Nanobody design against the sulfurtransferase complex subunit TusC

The target was TusC from Zooshikella, a subunit of a bacterial sulfur-relay complex, and the binder was a 125-residue nanobody.

Target sequence: MAEDAENKTGKAAKKMAVVITRPPYQSLAGKEALDLALVAATFEQSVSLFFMGDGIWQLVKGQQPEAINQKNNSASFGALELYGIEQVYTDASAMKSNNLTVQDFVLATKVTALNELGSLIASHDIIINF

Starting binder: QVQLVESGGGSVQAGGSLRLSCAASGRTFSDYIMAWFRQAPGKERENVAVITKNLRVAYYAESVKGRFTISRDNAKNTVYLQMNSLKPEDTAVYYCAAVRFDLDGEEPGPPDIYWGQGTQVTVSS

Computed backbone of the complex, before any changes:
Amino acid sequence: MAEDAENKTGKAAKKMAVVITRPPYQSLAGKEALDLALVAATFEQSVSLFFMGDGIWQLVKGQQPEAINQKNNSASFGALELYGIEQVYTDASAMKSNNLTVQDFVLATKVTALNELGSLIASHDIIINF
Amino acid sequence: QVQLVESGGGSVQAGGSLRLSCAASGRTFSDYIMAWFRQAPGKERENVAVITKNLRVAYYAESVKGRFTISRDNAKNTVYLQMNSLKPEDTAVYYCAAVRFDLDGEEPGPPDIYWGQGTQVTVSS
């Protein structure tokens, strides 16, 4: 085997996975995850977002006109691509269980099988859960 | 405009502690996400810690977790970094940053980003 093929140095920026598992109505987790991801992207760190389980609800477009005092953060997540965050994954199993498709979301995502999500998250150097 | 001024840096022996402060002026501090970054000689700047507007700690670098504590006092417009059990590899210039994202409208605006001038931390063996 070639010695160059075994060079697994960390000369590239550390890869950060931000994993969101909680829905918008239970905590500030979505807002805090967005804050971290945008800070990381602004300073040219590699960041990927993973919306798993009930976290997929963070991305669902606003649904109710009468929900004046509970502003949905989904539009804010729609800005991720503009800030250079292109690696946004969603849990295909959770989407199917909740009868959701990418059309329900404020941005296109990489709909990914749960077993692949686990492997992909584990490949990151930094994993932060919200 | 926001000005950020770091203080509290200096020289210390391994195992020691330092507390960095970053005082903000000019604008409402509570609107900003606050972070500490560091840059060692010959290395890229790295994010050390992030604290949200609501006093929640969102991030610590793995290399400092359990040893460093970020905090903020919105009444004093100040963010802190308590650094314990210091190691020679913690030697760097430490910068605070203030960031605000404009995400309230239908179109996001550019972020407001401010940096301090940095404070030197030197940890000797």

The site was a largely hydrophobic helical surface, running from Leu28 to Phe43 and from Ala79 to Tyr83, with the acidic Glu32 and Asp35 set into it. Beside it lay the strand residues Met16, Ile128 and Phe130. The binder's CDR2 initially covered Glu32 and the strands, while CDR3 lay over Leu38, Phe43 and Tyr83.

All structures here were modeled, so every effect on binding is a prediction and not a measurement. Numbering is sequential along each chain and follows no antibody scheme. Each step changed one binder residue in the template, meaning the best design up to that point.

1. A97L enlarged Ala97, at the base of CDR3, which had no consistent contact with the target. In silico, the variant's affinity improved over the starting design, and it became the template. Leu97 made no consistent contact either, and the binder's Val99 lost its contact with the target's Phe43, so the contacts did not explain the gain.

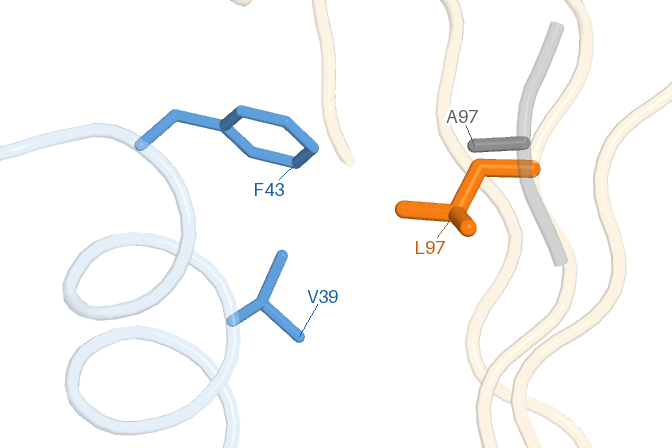
A97L near the target's Val39 and Phe43, with the old side chain gray, the new one orange and target residues blue. Dashes in these pictures mark polar contacts in a single prediction; the text goes by what most predictions agree on, which may be fewer bonds.

2. P111W replaced CDR3's Pro111, which rested against the target's Tyr83. Predicted affinity for the target decreased sharply, and proline was kept. The variant could not be placed reliably on the target. Proline restricts the backbone, so its loss may have unsettled the loop.

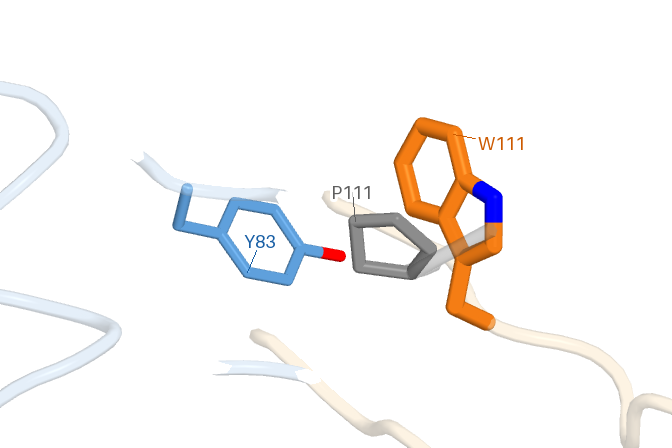
P111W beside the target's Tyr83, with the variant superposed on the earlier design's pose.

3. L103F put an aromatic ring in place of CDR3's Leu103, which in the template contacted the target's Leu34, Leu38 and Ser76. For this variant, computed affinity fell relative to the template, and leucine stayed. Phe103 still met Leu38 and Ser76 but no longer Leu34, suggesting that this side chain fitted the patch less completely.

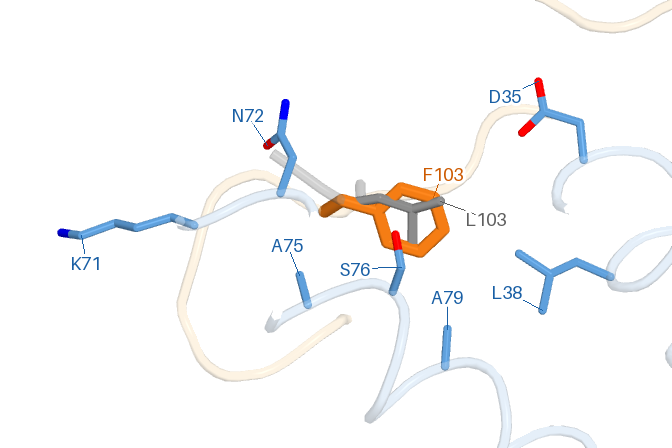
L103F with the target's Asp35, Leu38, Ser76 and neighboring residues.

4. P111I exchanged the proline on the target's Tyr83 for a branched aliphatic residue. For the binder carrying it, predicted association was strongly disfavored, and the template stood. No dependable binding geometry emerged. Hydrophobicity alone apparently could not stand in for the proline ring.

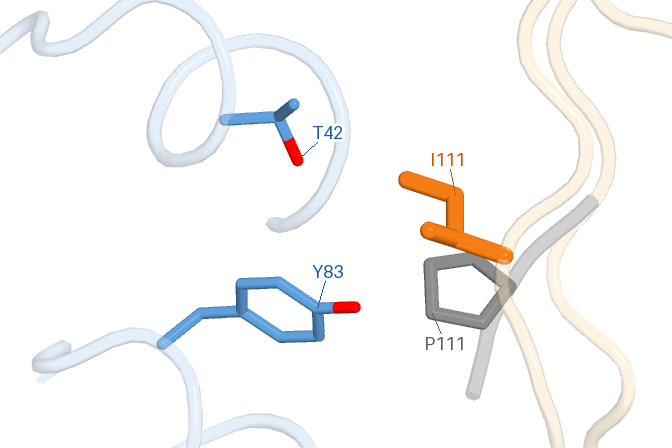
P111I near the target's Thr42 and Tyr83.

5. P111K placed a flexible, positively charged side chain at the same contact with Tyr83. Introduced into this binder, it was a large setback for predicted binding and was dropped. The complex again remained undefined. Since aromatic, aliphatic and charged replacements had all fared alike, the likeliest cause was the loss of proline's shape or backbone constraint.

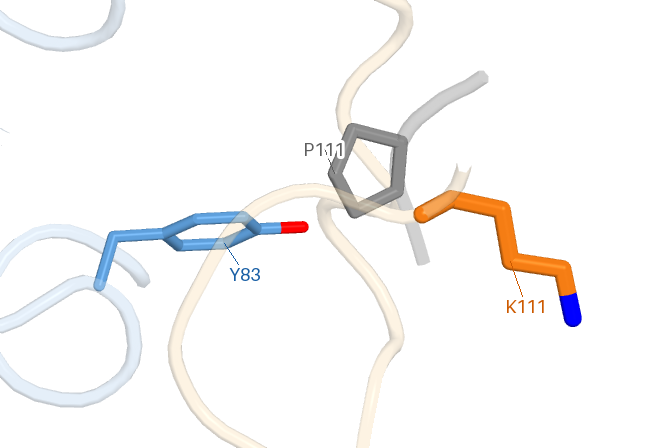
P111K beside the target's Tyr83.

6. L97E introduced a negative charge at the binder's Leu97, which had no regular target partner. In silico, affinity declined steeply, and leucine was retained. The variant had no reliable placement. The position lay near the target's Val39 and Phe43, nonpolar surroundings that would plausibly accept alanine or leucine but penalize a carboxylate.

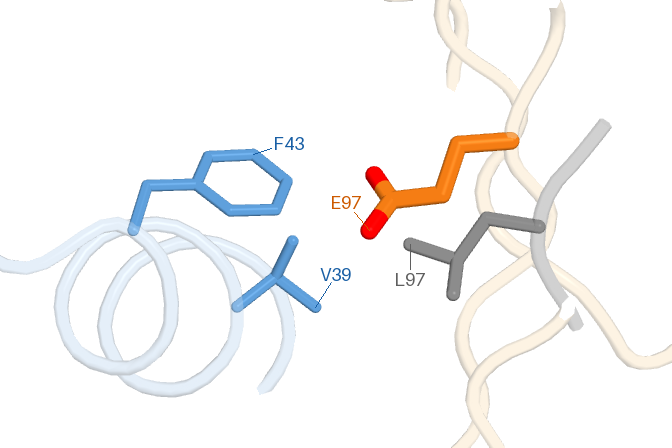
L97E near the target's Val39 and Phe43.

7. L103Y substituted tyrosine for the leucine lying against the target's Leu34, Leu38 and Ser76. Predicted affinity was roughly maintained, and the template did not change. Tyr103 kept all those contacts and formed a hydrogen bond to the target's Asp35, while the binder's Thr52 gained one to Glu32. The hydroxyl may have compensated for the less suitable ring, which would explain why tyrosine matched leucine when phenylalanine had not.

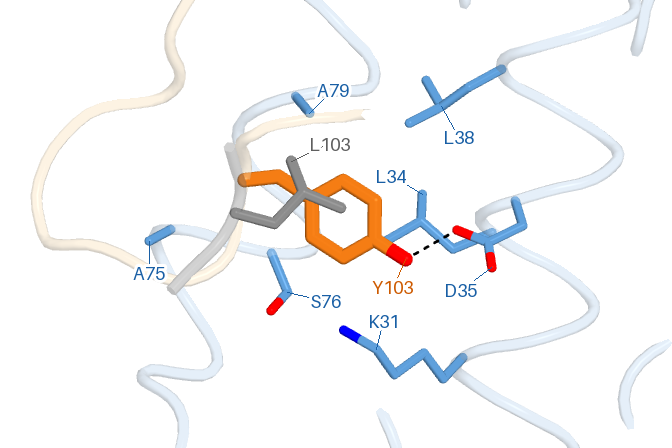
L103Y with the target's Leu34, Asp35, Leu38, Ser76 and nearby residues.

8. D104W replaced CDR3's Asp104, which had no persistent target contact. For this variant, modeled affinity fell, and aspartate was kept. Its position on the target was uncertain, so contacts offered no explanation. A bulky indole may have disturbed a part of the loop suited to a small polar residue.

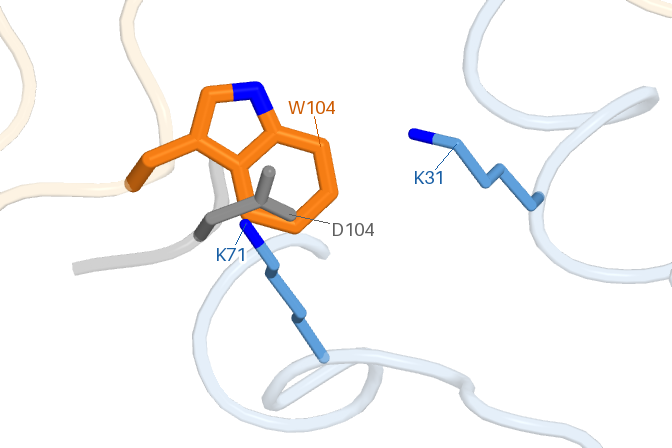
D104W near the target's Lys31 and Lys71.

9. P108L replaced CDR3's Pro108, which sat against the target's Ala79. For the binder carrying it, predicted association was disfavored, and the substitution was set aside. No trustworthy arrangement of the complex was found. Leucine may have loosened the loop or been too large for the close approach to the helix.

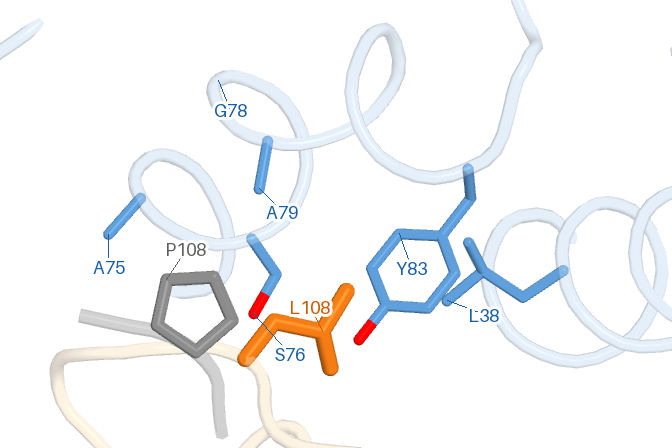
P108L with the target's Ala79, Tyr83 and surrounding residues.

10. V99I added a methyl group to CDR3's Val99, which had been without a stable target contact since step 1. The substitution was an improvement for predicted binding and joined A97L in the template. Ile99 reached the target's Thr42. The extra carbon probably closed a small gap while preserving valine's branched shape.

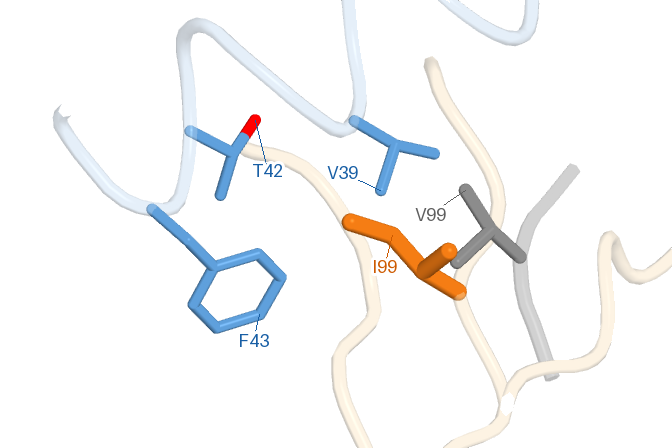
V99I with the target's Val39, Thr42 and Phe43.

11. L103Q made the residue facing the target's Leu34, Leu38 and Ser76 polar. In silico, affinity declined far below that of the template, which kept its leucine. Gln103 only grazed Ser76, and the binder's Tyr59 lost contact with the target's Ile126. An amide probably could not supply the nonpolar surface that leucine and both aromatic residues had offered Leu38.

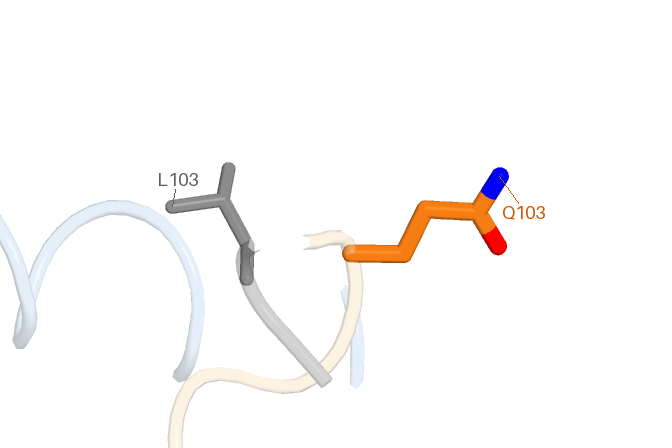
L103Q with the old binder superposed on the new pose, where no target residue is near enough to be drawn.

12. I99W greatly enlarged the isoleucine touching the target's Thr42. Predicted affinity decreased markedly, and Ile99 remained. The variant lacked a well-defined bound position. A space that accepted one more methyl group than valine was probably too small for an indole.

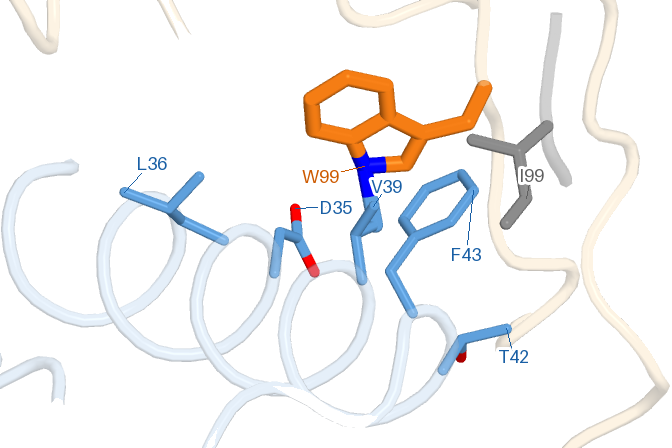
I99W with the target's Val39, Thr42, Phe43 and neighboring residues.

13. R56G removed the side chain of CDR2's Arg56. The arginine had contacted the target's Glu32 and Phe130, with a salt bridge to Glu32 and a hydrogen bond to the backbone of Asn129. For this variant, computed affinity rose substantially, and it became the template. Gly56 only brushed Glu32, but the binder shifted on the target. Its Val50 now met Val39, and its Thr52 lay against Leu36 and hydrogen-bonded to Glu32. The binder's Lys53 no longer sat close to the like-charged Lys31, while Ala58 lost its contact with Leu36 and Tyr59 its contact with Ile126. Despite its polar bonds, the arginine may have held CDR2 away from a better fit, though glycine's backbone freedom could also have contributed.

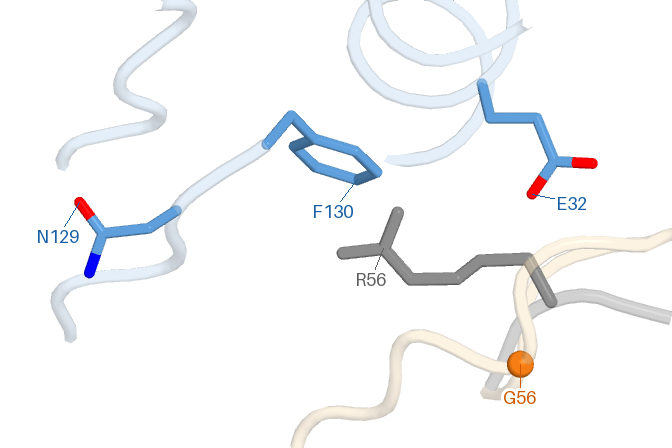
R56G with the target's Glu32, Asn129 and Phe130.

14. D104N neutralized the binder's Asp104, which now lightly touched the target's Lys71. For the binder carrying it, predicted association was on par with the template, and aspartate stayed. Asn104 made the same marginal contact. Together with step 8, this suggested that small size or polarity mattered more here than charge.

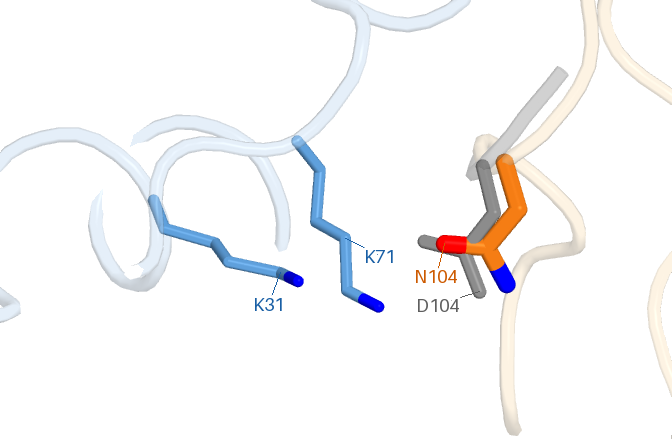
D104N near the target's Lys31 and Lys71.

15. N54S shortened CDR2's Asn54, which contacted the target's Leu28 and hydrogen-bonded through its own backbone to Glu32. The change was neutral for predicted binding and was not adopted. Ser54 lost the Leu28 contact but kept the hydrogen bond, so the backbone seemed to be the more important contributor.

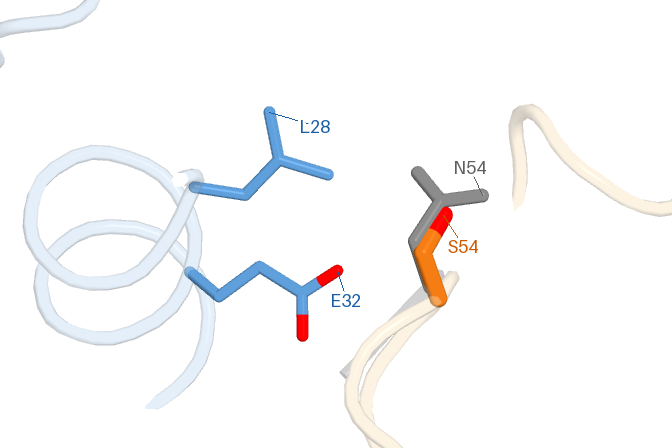
N54S with the target's Leu28 and Glu32.

16. E106R reversed the charge of CDR3's Glu106, whose backbone hydrogen-bonded to the target's Ser74 and to the backbone of Ala75. In silico, affinity was about level with the template, which was left unchanged. Arg106 only skimmed those residues. Either the hydrogen bonds contributed little or something not evident in the contacts offset their loss.

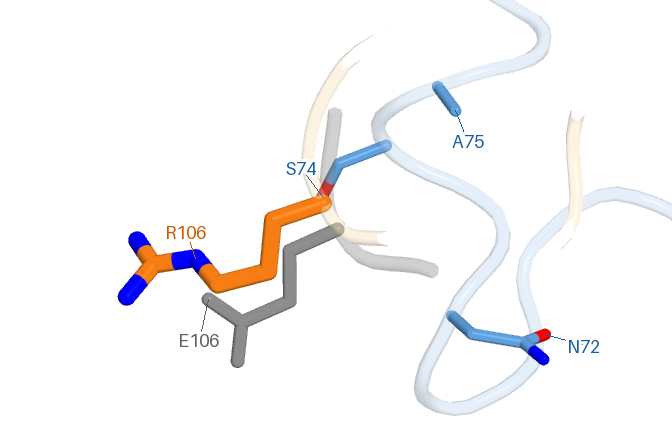
E106R with the target's Asn72, Ser74 and Ala75.

17. V57I lengthened CDR2's Val57, which lay against the target's Phe130. Predicted affinity was essentially maintained, and valine was kept. Ile57 made the same contact, and its extra methyl group apparently found no further surface to cover.

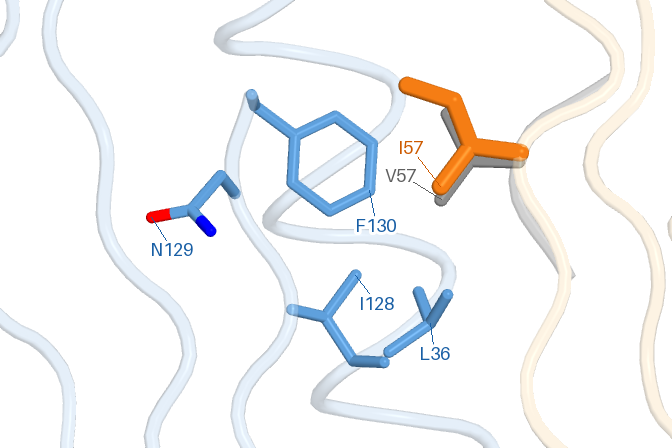
V57I with the target's Phe130 and nearby Leu36, Ile128 and Asn129.

The best design overall came from step 13 and carried R56G/A97L/V99I. It was predicted to bind far better than the starting nanobody, and its interface was modeled with confidence.

Final binder: QVQLVESGGGSVQAGGSLRLSCAASGRTFSDYIMAWFRQAPGKERENVAVITKNLGVAYYAESVKGRFTISRDNAKNTVYLQMNSLKPEDTAVYYCLAIRFDLDGEEPGPPDIYWGQGTQVTVSS

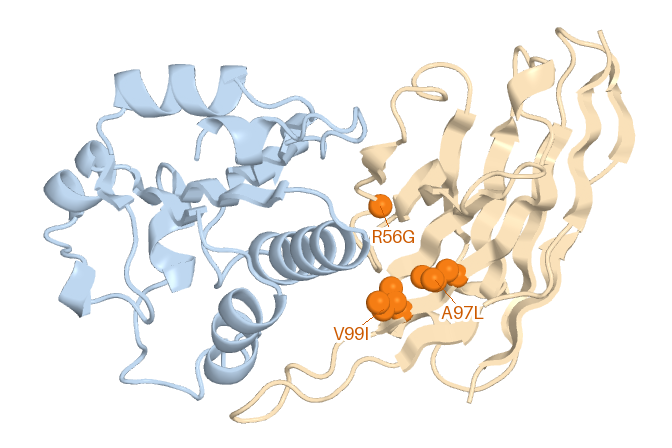
The final complex, with the target pale blue, the binder pale orange and the side chains that differ from the start as orange spheres.

The predictions favored nonpolar coverage of the target's helical face. In the final model, the binder's Ile33, Val50 and Phe101 covered Val39, and Phe37 and Leu97 met Phe43. Phe101 also reached Leu38 and Tyr83, while Val57 and Tyr59 covered the strands. The target's acidic residues had polar partners: Glu32 took hydrogen bonds from Thr52 and the backbone of Asn54 and Leu55, and Asp35 formed a salt bridge with Lys53. Most of these contacts were never tested by substitution.

Among the binder positions tested, the predictions favored glycine over arginine at 56, leucine at 97, isoleucine at 99, and leucine or tyrosine at 103 against the target's Leu34 and Leu38. They also favored keeping Pro108 and Pro111, although Pro111 and Ile99 were not among the final model's contacts. Positions 54, 57, 104 and 106 each tolerated a substitution without gain. The changes predicted to be worth avoiding were glutamate at 97, tryptophan at 99 or 104, glutamine or phenylalanine at 103, and replacement of either proline.